The target was a HicB family antitoxin from a Tissierellia type II toxin-antitoxin system: MFVVYPAIFLKGFDGGYTVNVPDLDGCLTEGKNLYEAFEMAEDAICSYLFEHYIDKIAFPPASDISNIEIKLDEEEKLIFDLSGSFISYVHANVGEFIKRSENKAVKKTLSIPSYLNEIGISKGVNFSQILQDALKNEFNLS

The starting binder was a nanobody: QVQLVETGGGLVQPGGSLRLSCTASGFSVSLFTMTWYRQAPGKQRELVAVIFFNLGIKNYTDSVRGRFTISRDNTKNMVYLQMNSLKPEDTAVYYCNVALGKSWGQGTQVTVSS

Structure prediction before any mutation:
């Protein structure tokens, strides 16, 4: 399951890049340099589309790169260097991302009070993700 | 769920100081270029300050340069705006956000009046 989207790479005055994917609303990431920016963009696309995969929603269609334009207002020019900014296609292997996400999970059998389970089900929570976030906080991991 | 909560606003006399705080949840402020914006009544939201994620470089609009300082605390996941030598022209609602972020918090009101 492979996809290709045009992405806008905005160069920051700190030498890093902010990357957004116009066809994927809210798909935004940053990289310290060009290499990391491409890696982070691929991961951001995969993470974004993983939600569509889980929800069984079609992936948004990709625009033609020739129809994408970098538009910075006066204030954004204080953040981004237009002369160092560019548009490029970013490919992503969503199929491999999905397999990696599934294969890294370890099953744990746990007990919780029934009222918490009922609230969690009614709110549609991801119990595994909540546990992972709580453990990361406990261990001071990011 | 990404949230940004601004606090620390208030009423202050000209020449006074305030420190604004931005508490972020749902993401790490260390991984994103963070900004402060302000919006005065009847005006468009305008950029005030930026702190870049990579090297922590800071930039400011000319009207606040030398008076305002942006900073962040990655341990508390917070961004700050220290505002000194406040002027009536600084009266506005102040917002924090990631660079290019489209979701805004409630903001915090700063009023500079004699």
């Amino acid at each position: 399951m492979f996809v290709v989207y045009p992405a806008i790479f905005l160069k920051g005055f700190d030498g890093g890049y902010t990357v957004n994917v116009p066809d994927l609303d809210g798909c935004l990431t940053e990289g310290k340099n060009l290499y990391e920016a491409f890696e982070m963009a691929e991961d951001a696309i995969c993470s974004y589309l993983f939600e569509h995969y889980i929800d069984k929603i079609a992936f948004p269609p990709a625009s033609d790169i020739s129809n994408i334009e970098i538009k910075l207002d006066e204030e954004e020019k204080l953040i981004f260097d237009l002369s160092g900014s560019f548009i490029s296609y970013v490919h992503a292997n969503v199929g491999e991302f999905i397999k990696r996400s599934e294969n890294k999970a370890v099953k744990k059998t746990l007990s919780i009070p029934s009222y918490l389970n009922e609230i969690g089900i009614s709110k549609g929570v991801n119990f595994s993700q909540i546990l992972q976030d709580a453990l990361k906080n406990e261990f001071n991991l990011s | 769920q990404v949230q940004l909560v601004e606090t620390g606003g208030g009423l202050v006399q000209p020449g006074g100081s305030l420190r604004l705080s931005c508490t972020a949840s749902g993401f790490s402020v260390s991984l994103f270029t963070m900004t402060w914006y302000r919006q005065a009544p009847g005006k468009q939201r305008e950029l005030v300050a930026v702190i870049f994620f990579n090297l922590g470089i800071k930039n400011y609009t000319d009207s606040v340069r030398g008076r305002f300082t942006i900073s962040r605390d990655n341990t508390k996941n917070m961004v700050y705006l220290q505002m000194n030598s406040l002027k009536p022209e600084d009266t506005a609602v102040y917002y924090c956000n990631v660079a290019l972020g489209k979701s805004w918090g409630q903001g915090t009101q700063v009023t500079v009046s004699s």

The site combined a target loop carrying F13 and D14, a strand carrying L28 and E30, and a helix carrying E75, L78 and I79. The nanobody's CDR2 lay against the loop and reached the helix, beside framework residue L47. T33 in CDR1 hydrogen-bonded to target E30, while L100 in CDR3 rested against target L10, L28 and F80.

All structures and binding changes here came from computational prediction, with nothing measured at the bench. Numbering runs sequentially along each chain, without an antibody scheme. Each variant was compared with its parent, the best design up to that point.

## Variant 1: F53I

The CDR2 replacement F53I was predicted to be beneficial and was carried forward. Phenylalanine had lain along target E30, G31 and K32. Isoleucine kept the K32 contact and formed a backbone hydrogen bond to target D14, to which binder N54 also gained a bond. The smaller side chain may have helped CDR2 settle against the target loop.

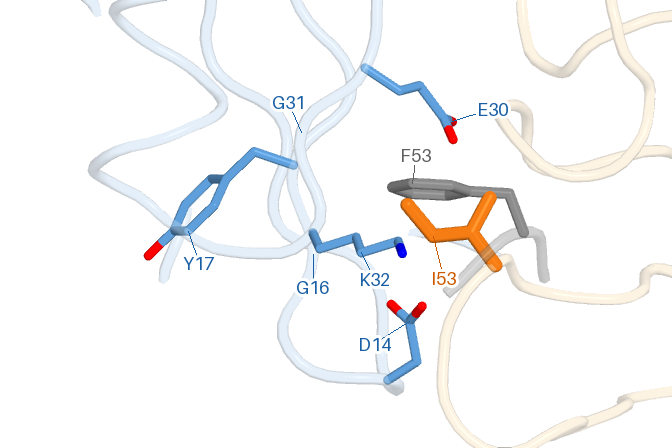
F53I is shown near target D14, E30 and K32, with the old side chain gray, the new one orange and target residues blue. These views use one predicted model apiece and draw its polar contacts as dashes; the text follows the consensus of the predictions, so the two can differ.

## Variant 2: I53H, N54M, G101W

Together, I53H, N54M and G101W were predicted to be strongly deleterious. In the parent, I53 and N54 engaged target D14 and K32, and G101 grazed target L28. The variant could not be placed reliably. Losing asparagine's hydrogen-bonding amide was one plausible cause, but any of the replacements could have contributed.

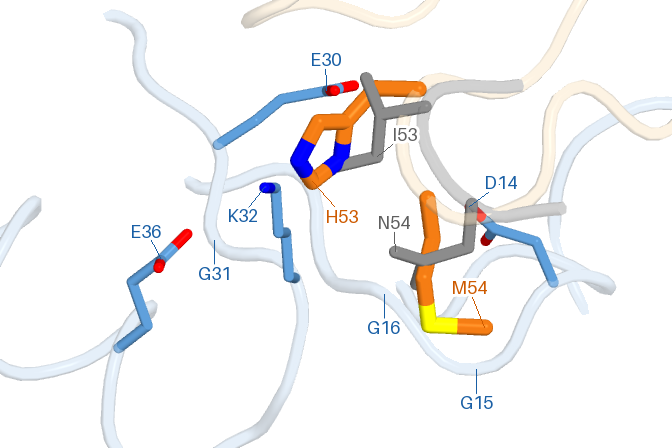
I53H and N54M are overlaid on the parent's pose near target D14, E30 and K32.

## Variant 3: V98M

V98M, in CDR3, was predicted to be neutral, so the parent stayed. The longer methionine packed against target L28, which valine had only brushed, but this extra contact brought no evident advantage.

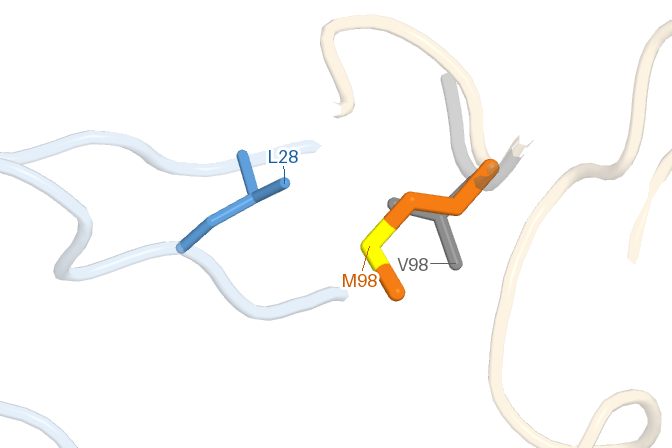
V98M is shown beside target L28.

## Variant 4: F32Y, F52Q

Pairing F32Y with F52Q was predicted to be deleterious. Binder F32 had rested on target T29 and E30, whereas tyrosine scarcely reached E30. F52 had covered target G12, F13, D14 and I79; glutamine packed against only G12 and D14, while hydrogen-bonding to the backbones of F13, D14 and I79. Binder N54 also lost a bond to target D14, and L100 left target L10. The new polar bonds apparently did not repay these losses.

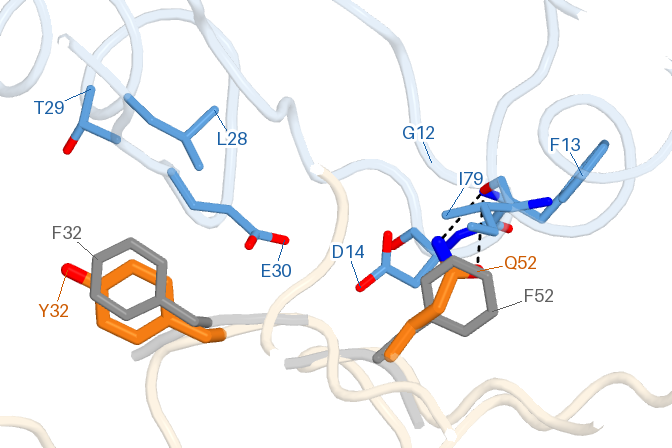
F32Y and F52Q appear with target F13, D14, T29, E30 and I79.

## Variant 5: T33D, N54E, I57Y

The prediction for T33D, N54E and I57Y was strongly deleterious. Aspartate gave up threonine's side-chain hydrogen bond to target E30 and put negative charge near both E30 and target D14. E54 lost asparagine's side-chain bonds to target D14 and K32. Y57 added contact with target F13, but repulsion and lost bonds probably outweighed any benefit.

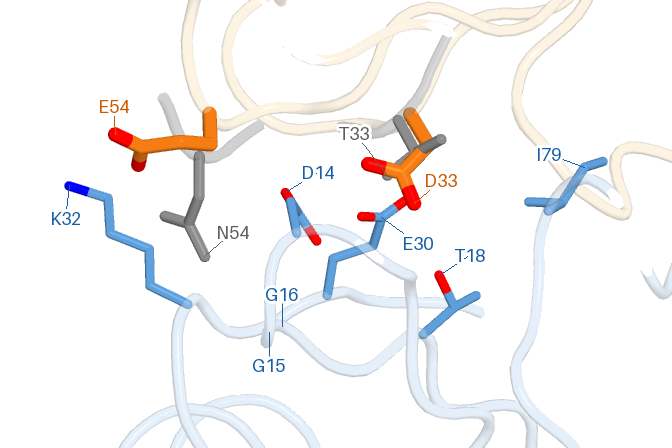
T33D and N54E are drawn among target D14, E30 and K32.

## Variant 6: T33K, N59L, G101D

Combining T33K, N59L and G101D was predicted to be highly deleterious, and no dependable structure emerged. Lysine might seem a natural partner for target E30, but may have been too long for threonine's place. Leucine also could not reproduce N59's hydrogen bond to the backbone of target L78, and D101 added charge where glycine had skimmed target L28. These effects could not be separated.

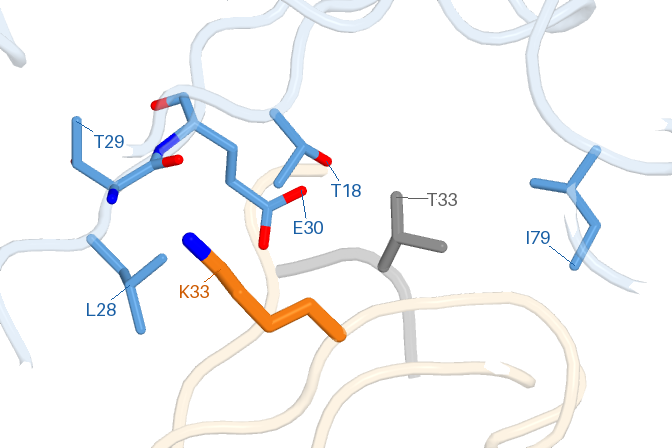
T33K is shown with target T18, E30 and I79.

## Variant 7: L100H

On its own, L100H was predicted to be strongly deleterious. The parent's leucine nestled among target L10, L28, E76 and F80. The variant's binding geometry was uncertain, but a flat, polar histidine probably suited this largely hydrophobic patch poorly.

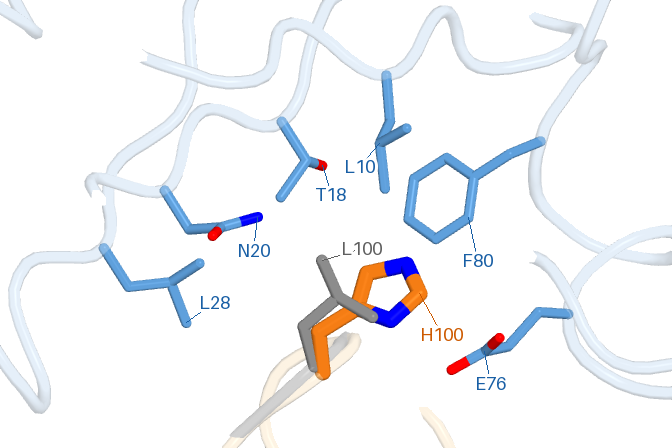
L100H is overlaid on the parent's pose among target L10, L28, E76 and F80.

## Variant 8: F52D

F52D was predicted to have a severely deleterious effect. It removed the ring bridging the target's F13 loop and I79. With no trustworthy model of the complex, lost packing and repulsion from target D14 remained likely explanations only.

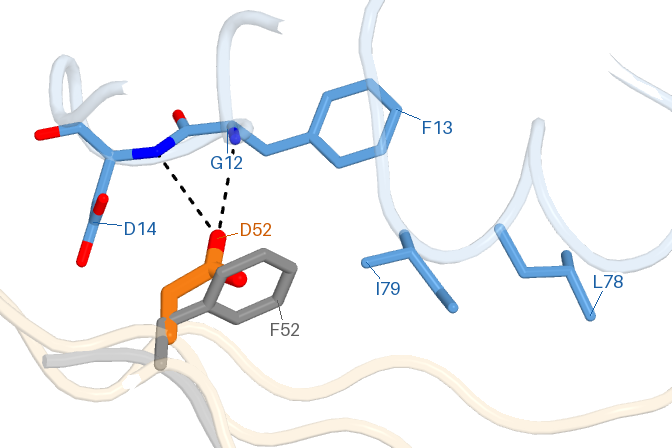
F52D appears beside target F13, D14 and I79.

## Variant 9: F52N

The uncharged counterpart, F52N, was also predicted to be strongly deleterious. Of the ring's partners, asparagine retained only target D14, and binder F32 lost its packing against target E30. This suggested that charge alone had not explained the aspartate result.

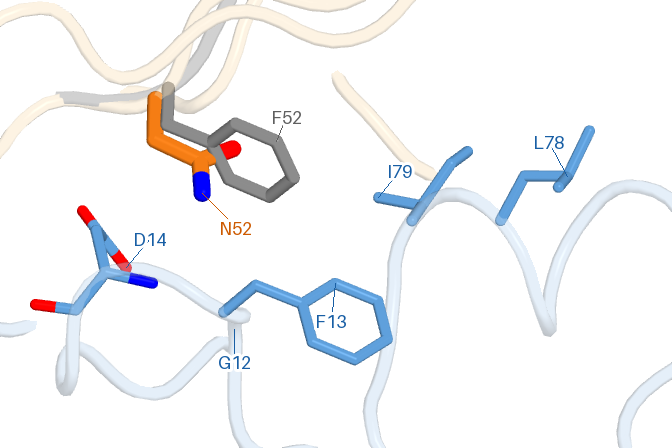
F52N is drawn with target G12, F13, D14 and I79.

## Variant 10: F52S

For F52S, the predicted effect was again highly deleterious. The nanobody's placement was unresolved, but serine was presumably too small to span the gap between target F13 and I79 as phenylalanine had.

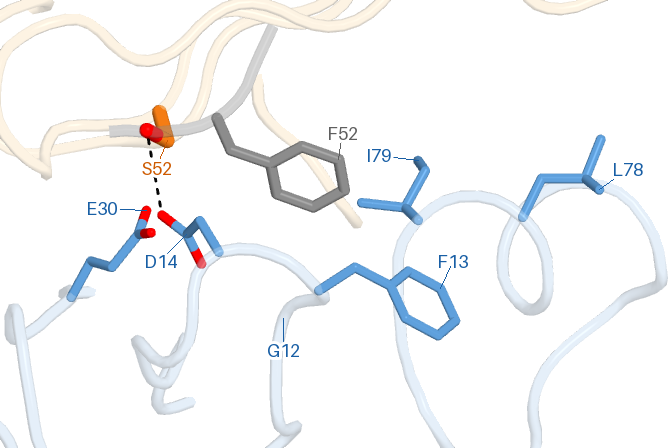
F52S is shown near target F13, D14 and I79.

## Variant 11: N54D, I57P

N54D with I57P was predicted to be strongly deleterious. Although similar in shape to asparagine, aspartate lost the hydrogen bonds to target D14 and K32, merely grazing the latter. Its charged side chain cannot donate such bonds and may have been repelled by D14. Proline still touched target D14 but could have strained CDR2, and binder F32 lost its packing against target E30.

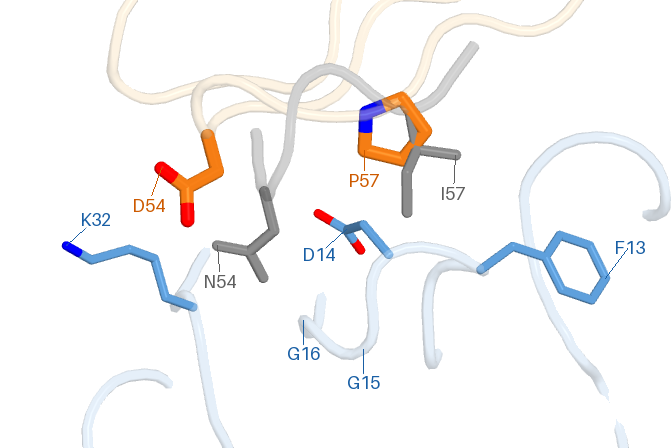
N54D and I57P appear alongside target F13, D14 and K32.

## Variant 12: F52M, A99F, G101F

As a set, F52M, A99F and G101F were predicted to be severely deleterious. Methionine kept most of the ring's contacts, F99 packed against target E76, I79 and F80, and F101 found no stable partner. Elsewhere, binder L47 lost target I79, L100 lost target L10, and N54 lost a bond to target D14. The added CDR3 bulk may have shifted the whole interface.

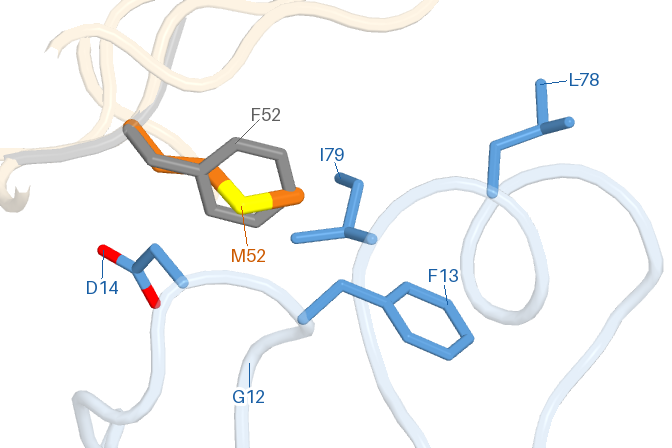
F52M is shown with target F13, D14 and I79.

## Variant 13: V50L, N54I

V50L plus N54I gave a strongly deleterious prediction. Leucine touched target I79, as valine had. Isoleucine preserved the packing and backbone bond at position 54 but lacked asparagine's side-chain bonds, while binder F32 lost its packing against target E30. The missing amide was again a suspect, although N54 was never replaced alone.

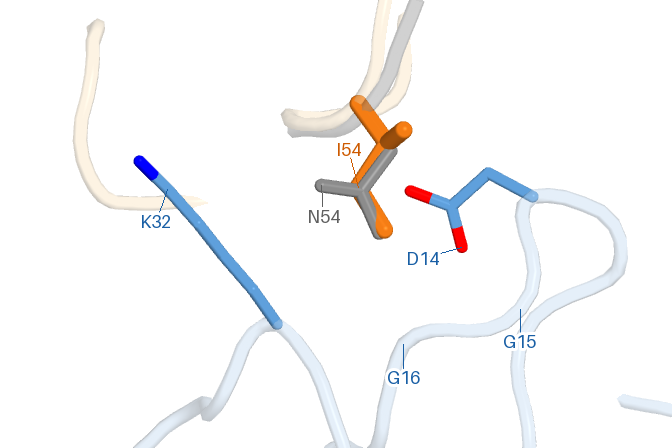
N54I is drawn near target D14 and K32.

## Variant 14: T33L, I53E

T33L and I53E were jointly predicted to be highly deleterious, with no reliable binding arrangement. Leucine lacked the hydroxyl that had bonded to target E30, and glutamate brought negative charge to a position near target D14 and E30. Either could have been responsible.

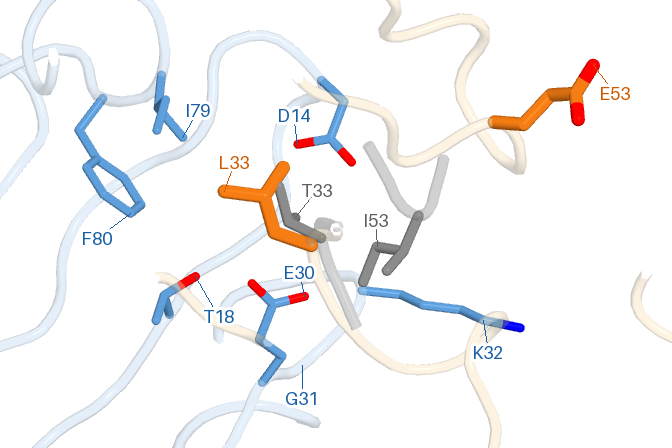
T33L and I53E are overlaid on the parent's pose near target D14, E30 and K32.

## Variant 15: I57L, A99V

I57L and A99V, added to the parent carrying only F53I, were predicted to be beneficial, and both were kept. Leucine reached target F13 as well as D14. Valine packed against target T18, I79 and F80, which alanine had only skimmed, although binder L100 lost target L10. Modest hydrophobic adjustments seemed to improve the fit, but neither could be credited separately.

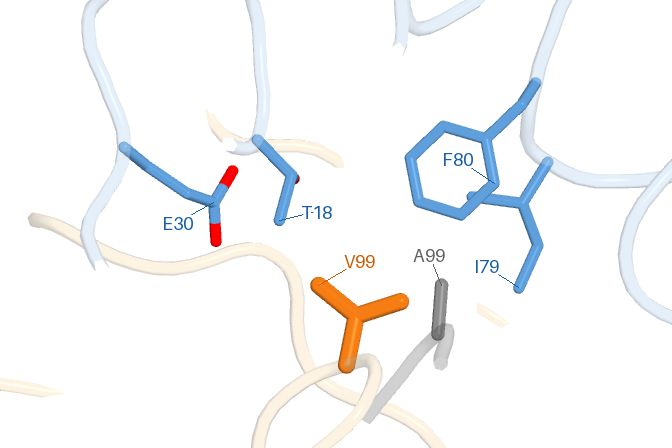
A99V appears among target T18, E30, I79 and F80.

## Variant 16: F52W, L55N, G101S

Introducing F52W, L55N and G101S into this new parent was predicted to be beneficial, and the set was retained. In that parent, F52 touched target G12, D14 and I79. Tryptophan packed against target F13, D14 and I79 and hydrogen-bonded to the I79 backbone. N55 and S101 remained marginal contacts, and binder N59 lost its bond to target L78. Tryptophan, offering both a ring and a donor, was the likeliest contributor, though it was not tested alone.

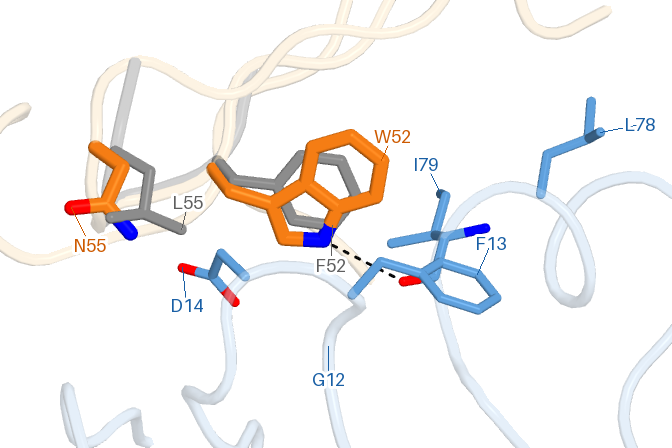
F52W and L55N are shown with target F13, D14 and I79.

## What the predictions favored

The best design was variant 16, carrying F52W, F53I, L55N, I57L, A99V and G101S: QVQLVETGGGLVQPGGSLRLSCTASGFSVSLFTMTWYRQAPGKQRELVAVIWINNGLKNYTDSVRGRFTISRDNTKNMVYLQMNSLKPEDTAVYYCNVVLSKSWGQGTQVTVSS

Its interface was modelled with confidence, and its predicted binding was far better than the starting nanobody's.

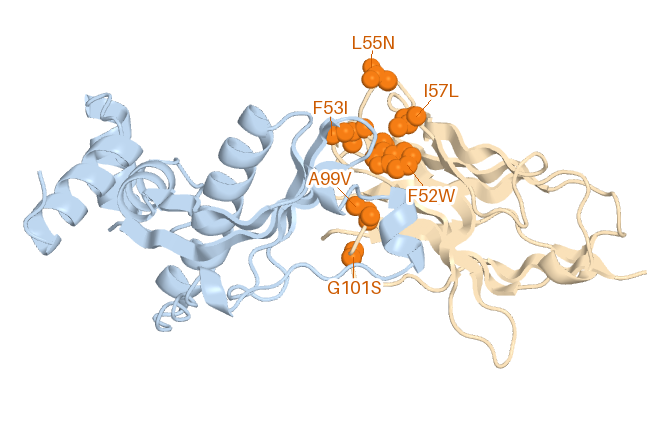
The final complex shows the target in pale blue, the binder in pale orange and the side chains changed from the start as orange spheres.

The predictions favored an aromatic residue at binder position 52, bridging target F13 and I79, with isoleucine preferred over phenylalanine at 53. Facing the acidic target residues E30 and D14, they favored keeping the neutral hydrogen-bond donors T33 and N54, though that evidence came from combined replacements. Hydrophobic binder residues completed the interface: F32 on the strand, L47 and V50 on the helix, L57 on the loop, and V99 and L100 around target F80.

The clearest things to avoid were small polar residues at 52 and histidine at 100. Less directly, the predictions argued against acidic side chains at 33, 53 and 54, and against large rings at 99 and 101.